# Side-chain substitutions in a nanobody against arsenate reductase

The starting design is a 125-residue nanobody (VHH) modelled against arsenate reductase (glutaredoxin) from Bacteroidota. Every structure and every effect on binding described here is predicted by computation, not measured. Residues are numbered sequentially along each chain, without an antibody numbering scheme.

Target sequence: MAVKLYHNTRCSKSRDVCTILEKKKVKTEVIEYLKTPLTQKELKDLLKMLNMKASELVRKGEPLFKEKYQGKKLTEVQWIKALIENPILIERPIIVKDDKAIIGRPPEKVIEFLKK

Starting nanobody sequence: EVQLVESGGGLVEAGGSLRLSCVASGLTSSIAVMAWFRQVPGQEREFVSHIRASDDRTYYADSVKGRFTISRDNAKNAMYLQMNELKPDDTAVYYCAASFLYYRDATSPSLFKFWGQGTQVTVSS

This is the structural model for those sequences.
């Protein structure tokens, strides 16, 4: 029963989730998506499991978003491409279990998610 | 917790073979990855090989690729290292390691929480 953690080591909430998974002794596959980029299929699968549009997964507080995307109307396909090309824009952490996923913000949501 | 016990070390002539075993006990169902490291006195632990528990995908250090084969028997909670074409440079204490977290390309000792006591492998020239 391995869960997947889409992890950014520089993000405190992502580190908090990693700590929760370790303390709960959960078999975990850690995916550092900034080092090993997501494919288009992987991102589409994540969005389906999260029940989210690509636009909703975008970190709008990032300097890159404000520089290149603020005020622009992009299609779903265009947002998916933007997230693939600029993975820093992807909201994190993402936790996947049994074809379901959540965004671990706040990290404590993961505790209830693991019970399902 | 997880306990790991290595066996199978010993003295062997260069060009020979040895098979190391590591038996895990405790929370073995939570293990995401098992690995072999080795250490020469005065040096840091060096990655040798690891195996992902979910599908037995393997990864090898370049220095042992083609000579060493890692494998696992899930029913016995055991991991093995078949070491062929041994060289004097392979002389070291070999450690079994495990973690609940699998990082792709996990080669650093700091990524592993559980460790065995080690088994000595000595390769004479």
């Amino acid at each position: 029963m391995a869960v997947k953690l889409y992890h950014n080591t520089r993000c405190s909430k992502s580190r908090d989730v990693c700590t929760i998974l370790e303390k709960k002794k959960v078999k975990t596959e850690v995916i550092e998506y900034l080092k090993t980029p997501l494919t288009q299929k992987e991102l589409k699968d994540l969005l389906k499991m999260l029940n989210m549009k690509a636009s909703e997964l975008v970190r709008k507080g990032e300097p890159l978003f404000k520089e290149k995307y603020q005020g622009k109307k992009l299609t779903e396909v265009q947002w998916i491409k933007a997230l693939i090309e600029n993975p820093i824009l992807i909201e994190r952490p993402i936790i996947v279990k049994d074809d379901k996923a959540i965004i671990g913000r706040p990290p404590e949501k993961v505790i209830e998610f693991l019970k399902k | 917790e997880v306990q790991l016990v290595e066996s199978g070390g010993g003295l062997v002539e260069a060009g020979g073979s040895l098979r190391l075993s590591c038996v895990a006990s405790g929370l073995t169902s939570s293990i995401a990855v098992m690995a072999w490291f080795r250490q020469v006195p005065g040096q840091e632990r060096e990655f040798v090989s690891h195996i992902r528990a979910s599908d037995d995908r393997t990864y090898y250090a370049d220095s042992v690729k083609g000579r060493f084969t890692i494998s696992r028997d899930n029913a016995k909670n055991a991991m093995y290292l078949q070491m062929n074409e041994l060289k004097p440079d392979d002389t070291a204490v070999y450690y079994c390691a495990a973690s609940f977290l699998y990082y792709r390309d996990a080669t650093s000792p700091s990524l592993f929480k559980f460790w065995g006591q080690g088994t000595q492998v000595t390769v004479s020239s």

The nanobody sits along a target strand running from Lys27 to Val30. In its CDR3, Phe100 and Tyr102 pair backbone to backbone with this strand, Phe100 with Thr28 and Tyr102 with Thr28 and Val30. The CDR3 side chains rest on the surrounding target surface: Phe100 on Lys25, Leu101 on Glu22 and Thr28, Tyr102 on Glu29, and Tyr103 on Val30 and Glu32.

In CDR1, Leu27 leans on the target's Lys25, Ser30 hydrogen-bonds to that lysine's backbone, and Ser29 makes a backbone hydrogen bond to the target's Lys27. Salt bridges join the binder's framework Glu1 to Lys25 and its CDR2 Arg52 to Glu29.

Each candidate carries one substitution and is compared with the best design so far.

## Phe100Gln

Phe100Gln, in CDR3, comes out far behind the starting design in the prediction. Phenylalanine lies against the target's Lys25 while its backbone bonds to Thr28; with glutamine, the nanobody has no reliable placement. A lysine's long hydrocarbon stem is a good partner for a flat ring, and a flexible polar side chain probably cannot offer the same support. Phe100 stays.

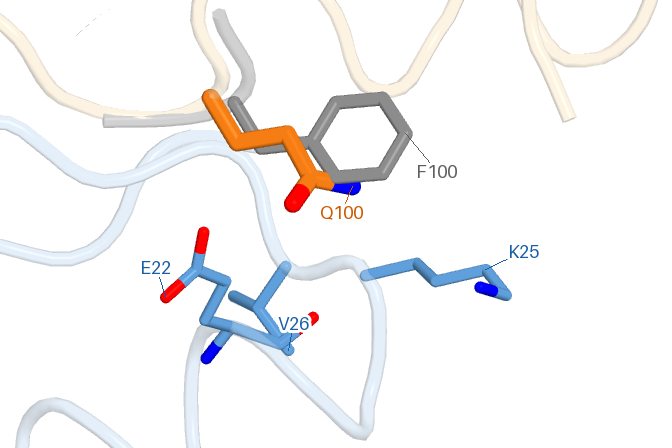
Phe100Gln, overlaid on the earlier design's pose near Glu22, Lys25 and Val26, with the old side chain gray, the new one orange and target residues blue. These views use one predicted model apiece and draw its polar contacts as dashes; some don't hold up in repeat predictions, and the text doesn't count them.

## Phe100Trp

With Phe100Trp, the modelled interface deteriorates sharply. Tryptophan is aromatic too, yet the contacts with the target's Lys25 and Thr28 give way to an uncertain pose. Its fused rings may be too bulky to lie against the lysine while the backbone stays paired. Aromatic character alone is not enough, and the substitution is dropped.

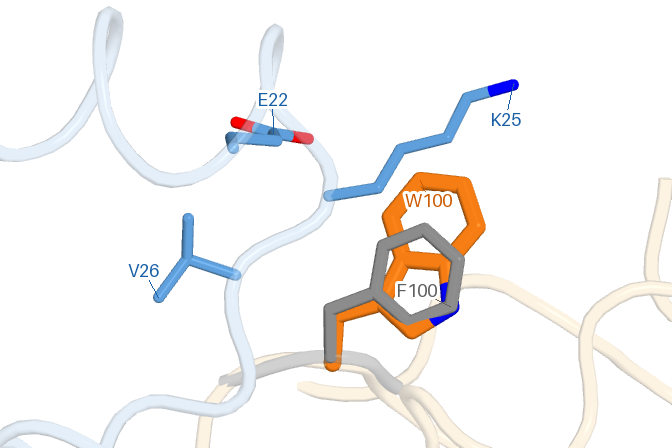
Phe100Trp beside the target's Glu22, Lys25 and Val26.

## Phe100Asp

Phe100Asp scores far below the starting design. A negative charge near the target's Lys25 might look attractive, but no dependable pose emerges to replace the one phenylalanine supports. Aspartate is short, offers little surface to the lysine's stem and is costly to remove from water, any of which could outweigh the attraction. It is not kept.

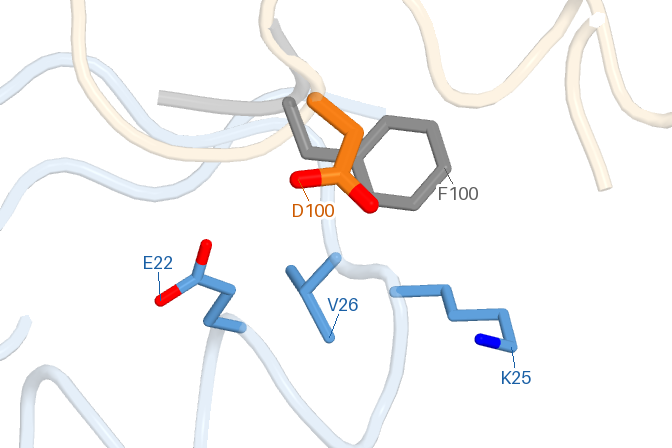
Phe100Asp laid onto the earlier design's pose, with the target's Glu22, Lys25 and Val26.

## Ala32Ser

Ala32Ser, in CDR1, comes out behind in the prediction. The alanine only grazes the target's Lys27 and Thr28, yet with serine the model cannot settle on a binding position. Such light contacts do not explain the loss, though a hydroxyl might disturb the local packing of the binder's loops. Alanine is retained.

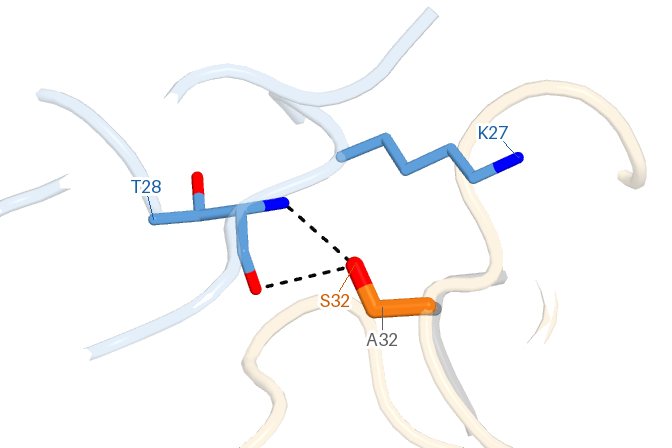
Ala32Ser next to the target's Lys27 and Thr28.

## Tyr103His

Tyr103His scores about level with the starting design. This CDR3 tyrosine touches the target's Val30 and Glu32, whereas the smaller histidine ring keeps only Val30. The contact with Glu32 therefore appears dispensable, at least while a ring still covers the valine. With nothing gained, Tyr103 remains.

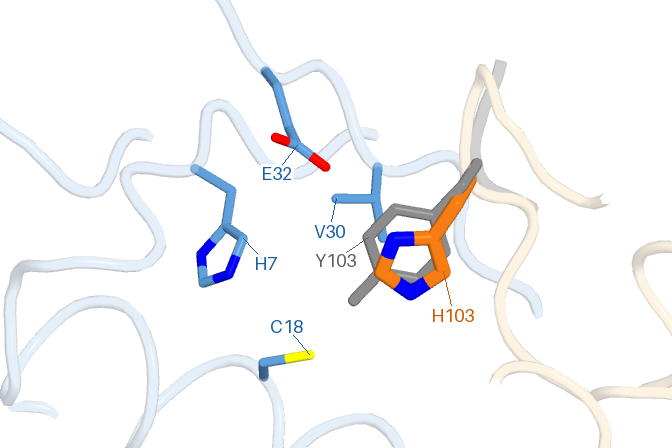
Tyr103His among the target's His7, Cys18, Val30 and Glu32.

## Phe100Lys

The modelled interface deteriorates greatly with Phe100Lys. Where phenylalanine holds a defined position at the target's Lys25 and Thr28, lysine leaves the docking unresolved. It removes the ring and brings a positive charge near another, an unfavorable pairing. Since neutral and acidic replacements also fall far behind, repulsion is unlikely to be the whole reason. The starting design stands.

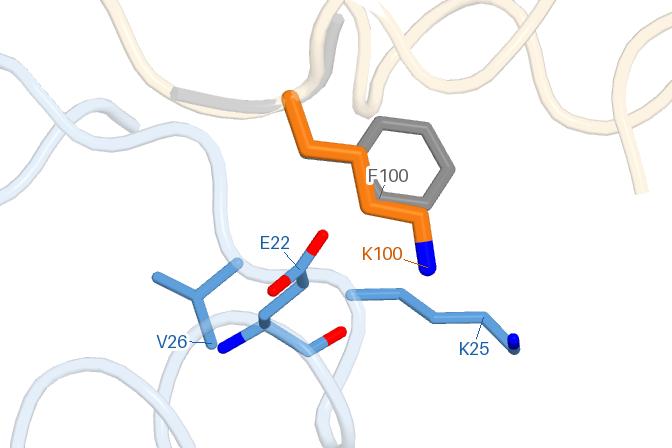
Phe100Lys superposed on the earlier design's pose, alongside the target's Glu22, Lys25 and Val26.

## Phe100Tyr

Phe100Tyr comes out ahead in the prediction and becomes the best design so far. Tyrosine preserves both the packing against the target's Lys25 and the backbone bond with Thr28. Elsewhere, the binder's Leu101 now reaches Val30, while its Ser29 loses the hydrogen bond to Lys27.

Taken together, the variants suggest that this position suits a single six-membered aromatic ring. The added hydroxyl has no identified bonding partner, so the gain may come from a subtle reseating of CDR3.

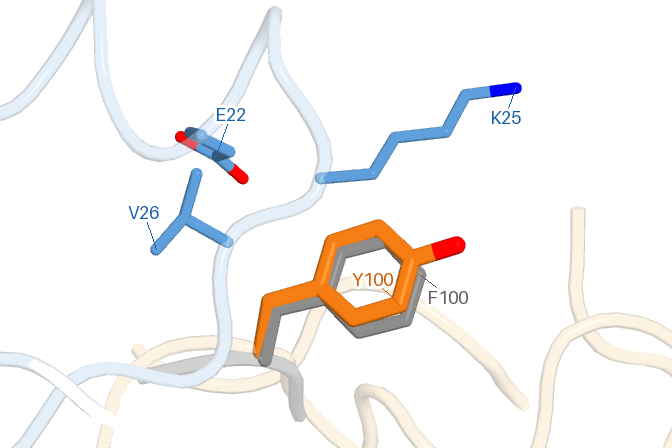
Phe100Tyr with the target's Glu22, Lys25 and Val26.

## Ala53Gly

Ala53Gly, in CDR2, leaves the prediction essentially unchanged from the Tyr100 design. Alanine and glycine both merely brush the target's Lys27. The methyl group seems to contribute little here, and removing it creates no new interaction, so the substitution is set aside.

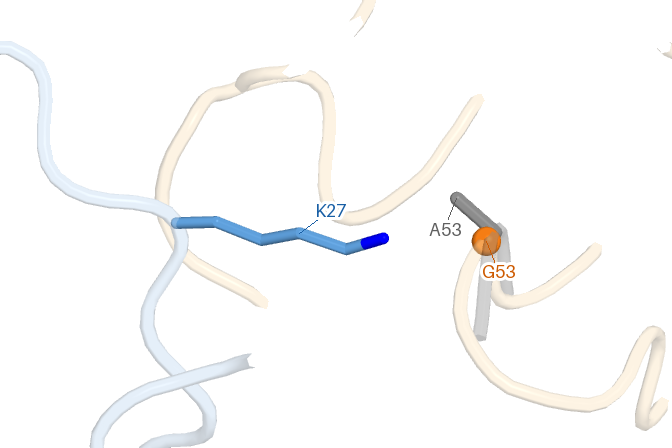
Ala53Gly near the target's Lys27.

## Ala53Ser

Ala53Ser scores on a par with the best design so far. Serine turns alanine's faint contact with the target's Lys27 into a hydrogen bond. An exposed hydrogen bond often brings little net benefit, because both partners give up bonds to water to form it, and that may be the case here. The design keeps Ala53 at this step.

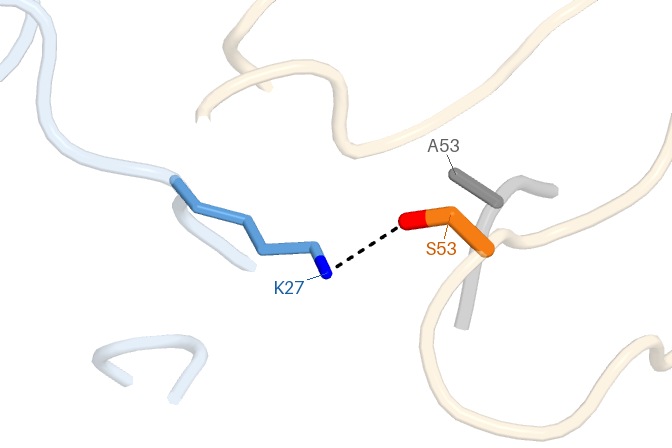
Ala53Ser and the target's Lys27.

## Ile31Tyr

Ile31Tyr, in CDR1, falls far behind in the prediction. Both side chains have only marginal contact with the target's Lys27, so the interface contacts do not account for the drop. One possibility is that isoleucine helps shape the binder's own loop in a way that the larger ring cannot. Ile31 is kept.

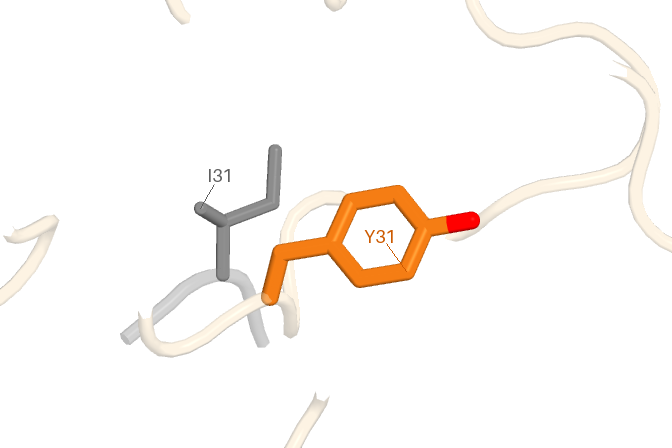
Ile31Tyr, with no target residue close enough to be drawn.

## Lys113Ala

Lys113Ala makes no appreciable difference to the modelled interface. This CDR3 lysine just skims the target's Glu22, and alanine has no lasting contact with the target. Although lysine and glutamate carry opposite charges, their loose proximity appears to be worth little. The substitution is not carried forward.

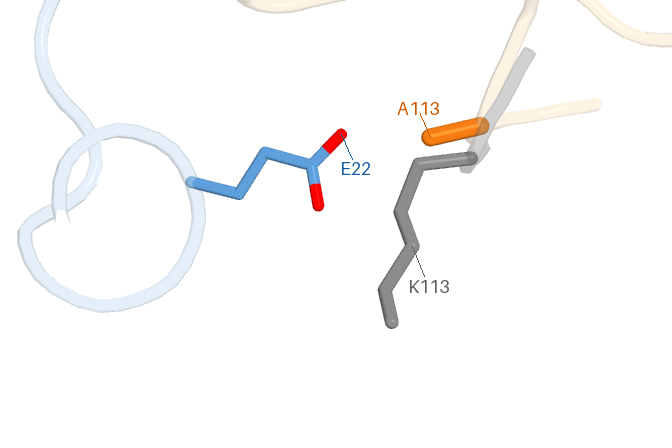
Lys113Ala near the target's Glu22.

## Tyr102Asn

Tyr102Asn scores far below the best design so far. This CDR3 tyrosine bonds through its backbone to the target's Thr28 and Val30 and rests against Glu29; the asparagine candidate has no trustworthy pose. Asparagine could make the same backbone bonds in principle, but it offers less packing surface and is less inclined to adopt a strand shape. The side chain probably helps hold the pairing in place, and tyrosine stays.

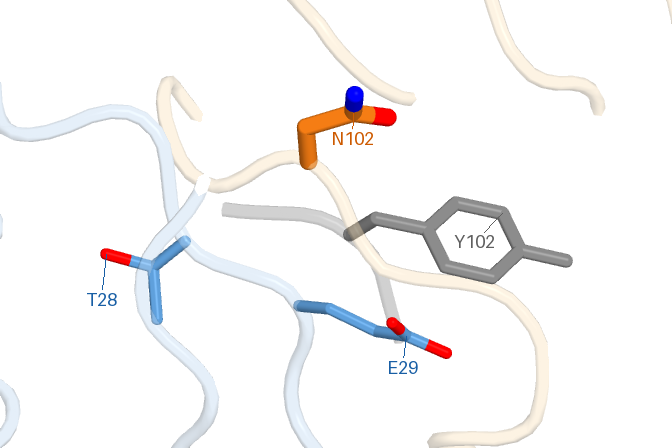
Tyr102Asn beside the target's Thr28 and Glu29.

## Ser54Phe

With Ser54Phe, in CDR2, the modelled interface improves. Serine has no persistent contact with the target, whereas phenylalanine spreads over Ala2, Lys27, Thr28 and Glu29. These strand residues are mostly polar, but their side chains contain carbon surfaces that a ring can cover, which is the likely source of the gain. Phe54 joins Tyr100 in the best design so far.

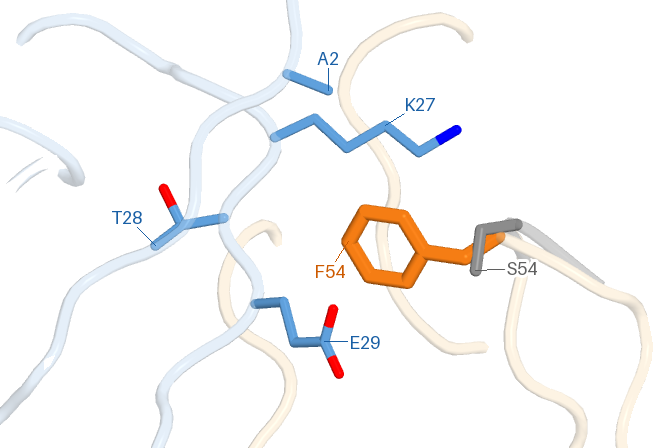
Ser54Phe with the target's Ala2, Lys27, Thr28 and Glu29.

## Ala53Gly again

Ala53Gly, now made next to Phe54, comes out ahead in the prediction. Alanine's glancing contact with the target's Lys27 becomes a hydrogen bond from the glycine backbone. Glycine allows backbone angles that other residues resist, which may let CDR2 make this bond while the neighboring ring stays seated.

The same substitution is neutral beside Ser54, so its predicted value depends on its neighbor. Gly53 is carried forward with Phe54 and Tyr100.

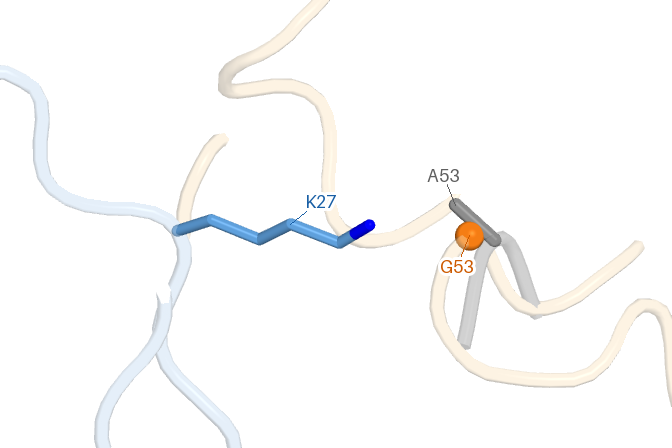
Ala53Gly in the Phe54 design, near the target's Lys27.

## Leu101Phe

Leu101Phe, in CDR3, scores far below the best design so far. Phenylalanine keeps leucine's contacts with the target's Glu22, Thr28 and Val30 and adds Cys18, while the binder's Ser29 and Tyr100 also pick up contacts with Glu22.

However, the binder's Leu27 and Ser30 both lose their hold on the target's Lys25, and the salt bridge from Arg52 to Glu29 disappears. The binder's Arg104 also ends up near the target's Lys4, another positive charge. The larger ring seems to shift the whole nanobody, gaining local contact at the expense of interactions elsewhere. Leucine is retained.

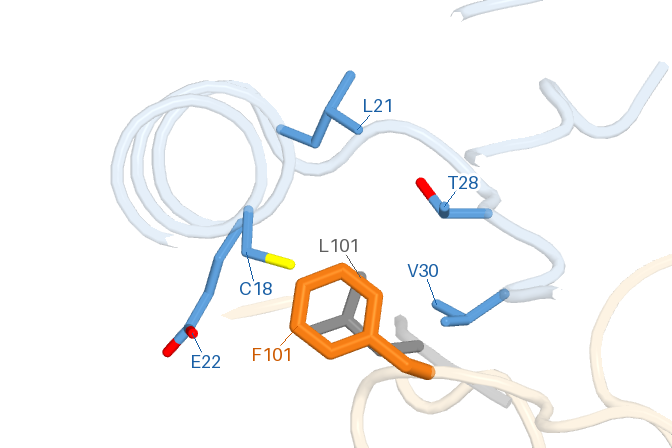
Leu101Phe among the target's Cys18, Leu21, Glu22, Thr28 and Val30.

## The resulting design

The best design overall combines Ala53Gly, Ser54Phe and Phe100Tyr. It comes out far ahead of the starting design in the prediction, and its interface is modelled with confidence.

Final nanobody sequence: EVQLVESGGGLVEAGGSLRLSCVASGLTSSIAVMAWFRQVPGQEREFVSHIRGFDDRTYYADSVKGRFTISRDNAKNAMYLQMNELKPDDTAVYYCAASYLYYRDATSPSLFKFWGQGTQVTVSS

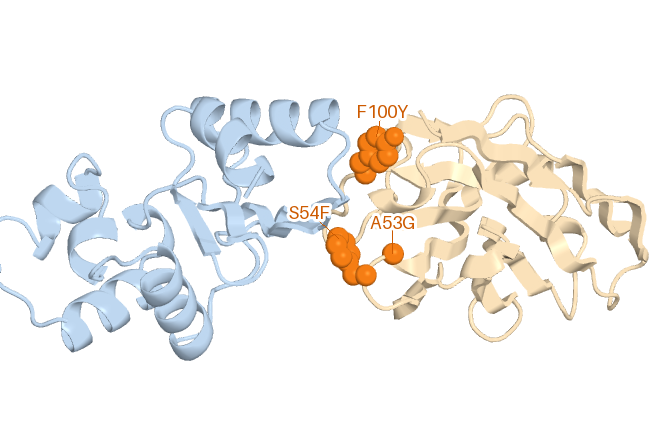
The whole final complex, with the target pale blue, the binder pale orange and the side chains that differ from the start shown as orange spheres.

## What this target wants from a binder

The predictions favor a CDR3 that pairs its backbone with the target's Thr28 and Val30 through binder positions 100 and 102. Position 100 does best with a single aromatic ring against Lys25, tyrosine ahead of phenylalanine. Leucine suits position 101, between the helical Glu22 and the strand, and tyrosine suits 102. At 103, either tyrosine or histidine can cover Val30.

In CDR2, they favor phenylalanine at 54 over the target's Lys27, Thr28 and Glu29, together with glycine at 53, whose backbone bonds to Lys27. The best model also keeps the binder's Arg52 paired with Glu29, and its Leu27 and Ser30 against Lys25, although these positions are not varied.

The predictions argue against glutamine, charged residues or tryptophan at 100, phenylalanine at 101 and asparagine at 102. They also favor leaving Ile31 and Ala32 in place, however little these touch the target. An added contact is no guarantee of better predicted binding, and is most promising when the backbone pairing and the surrounding interactions survive it.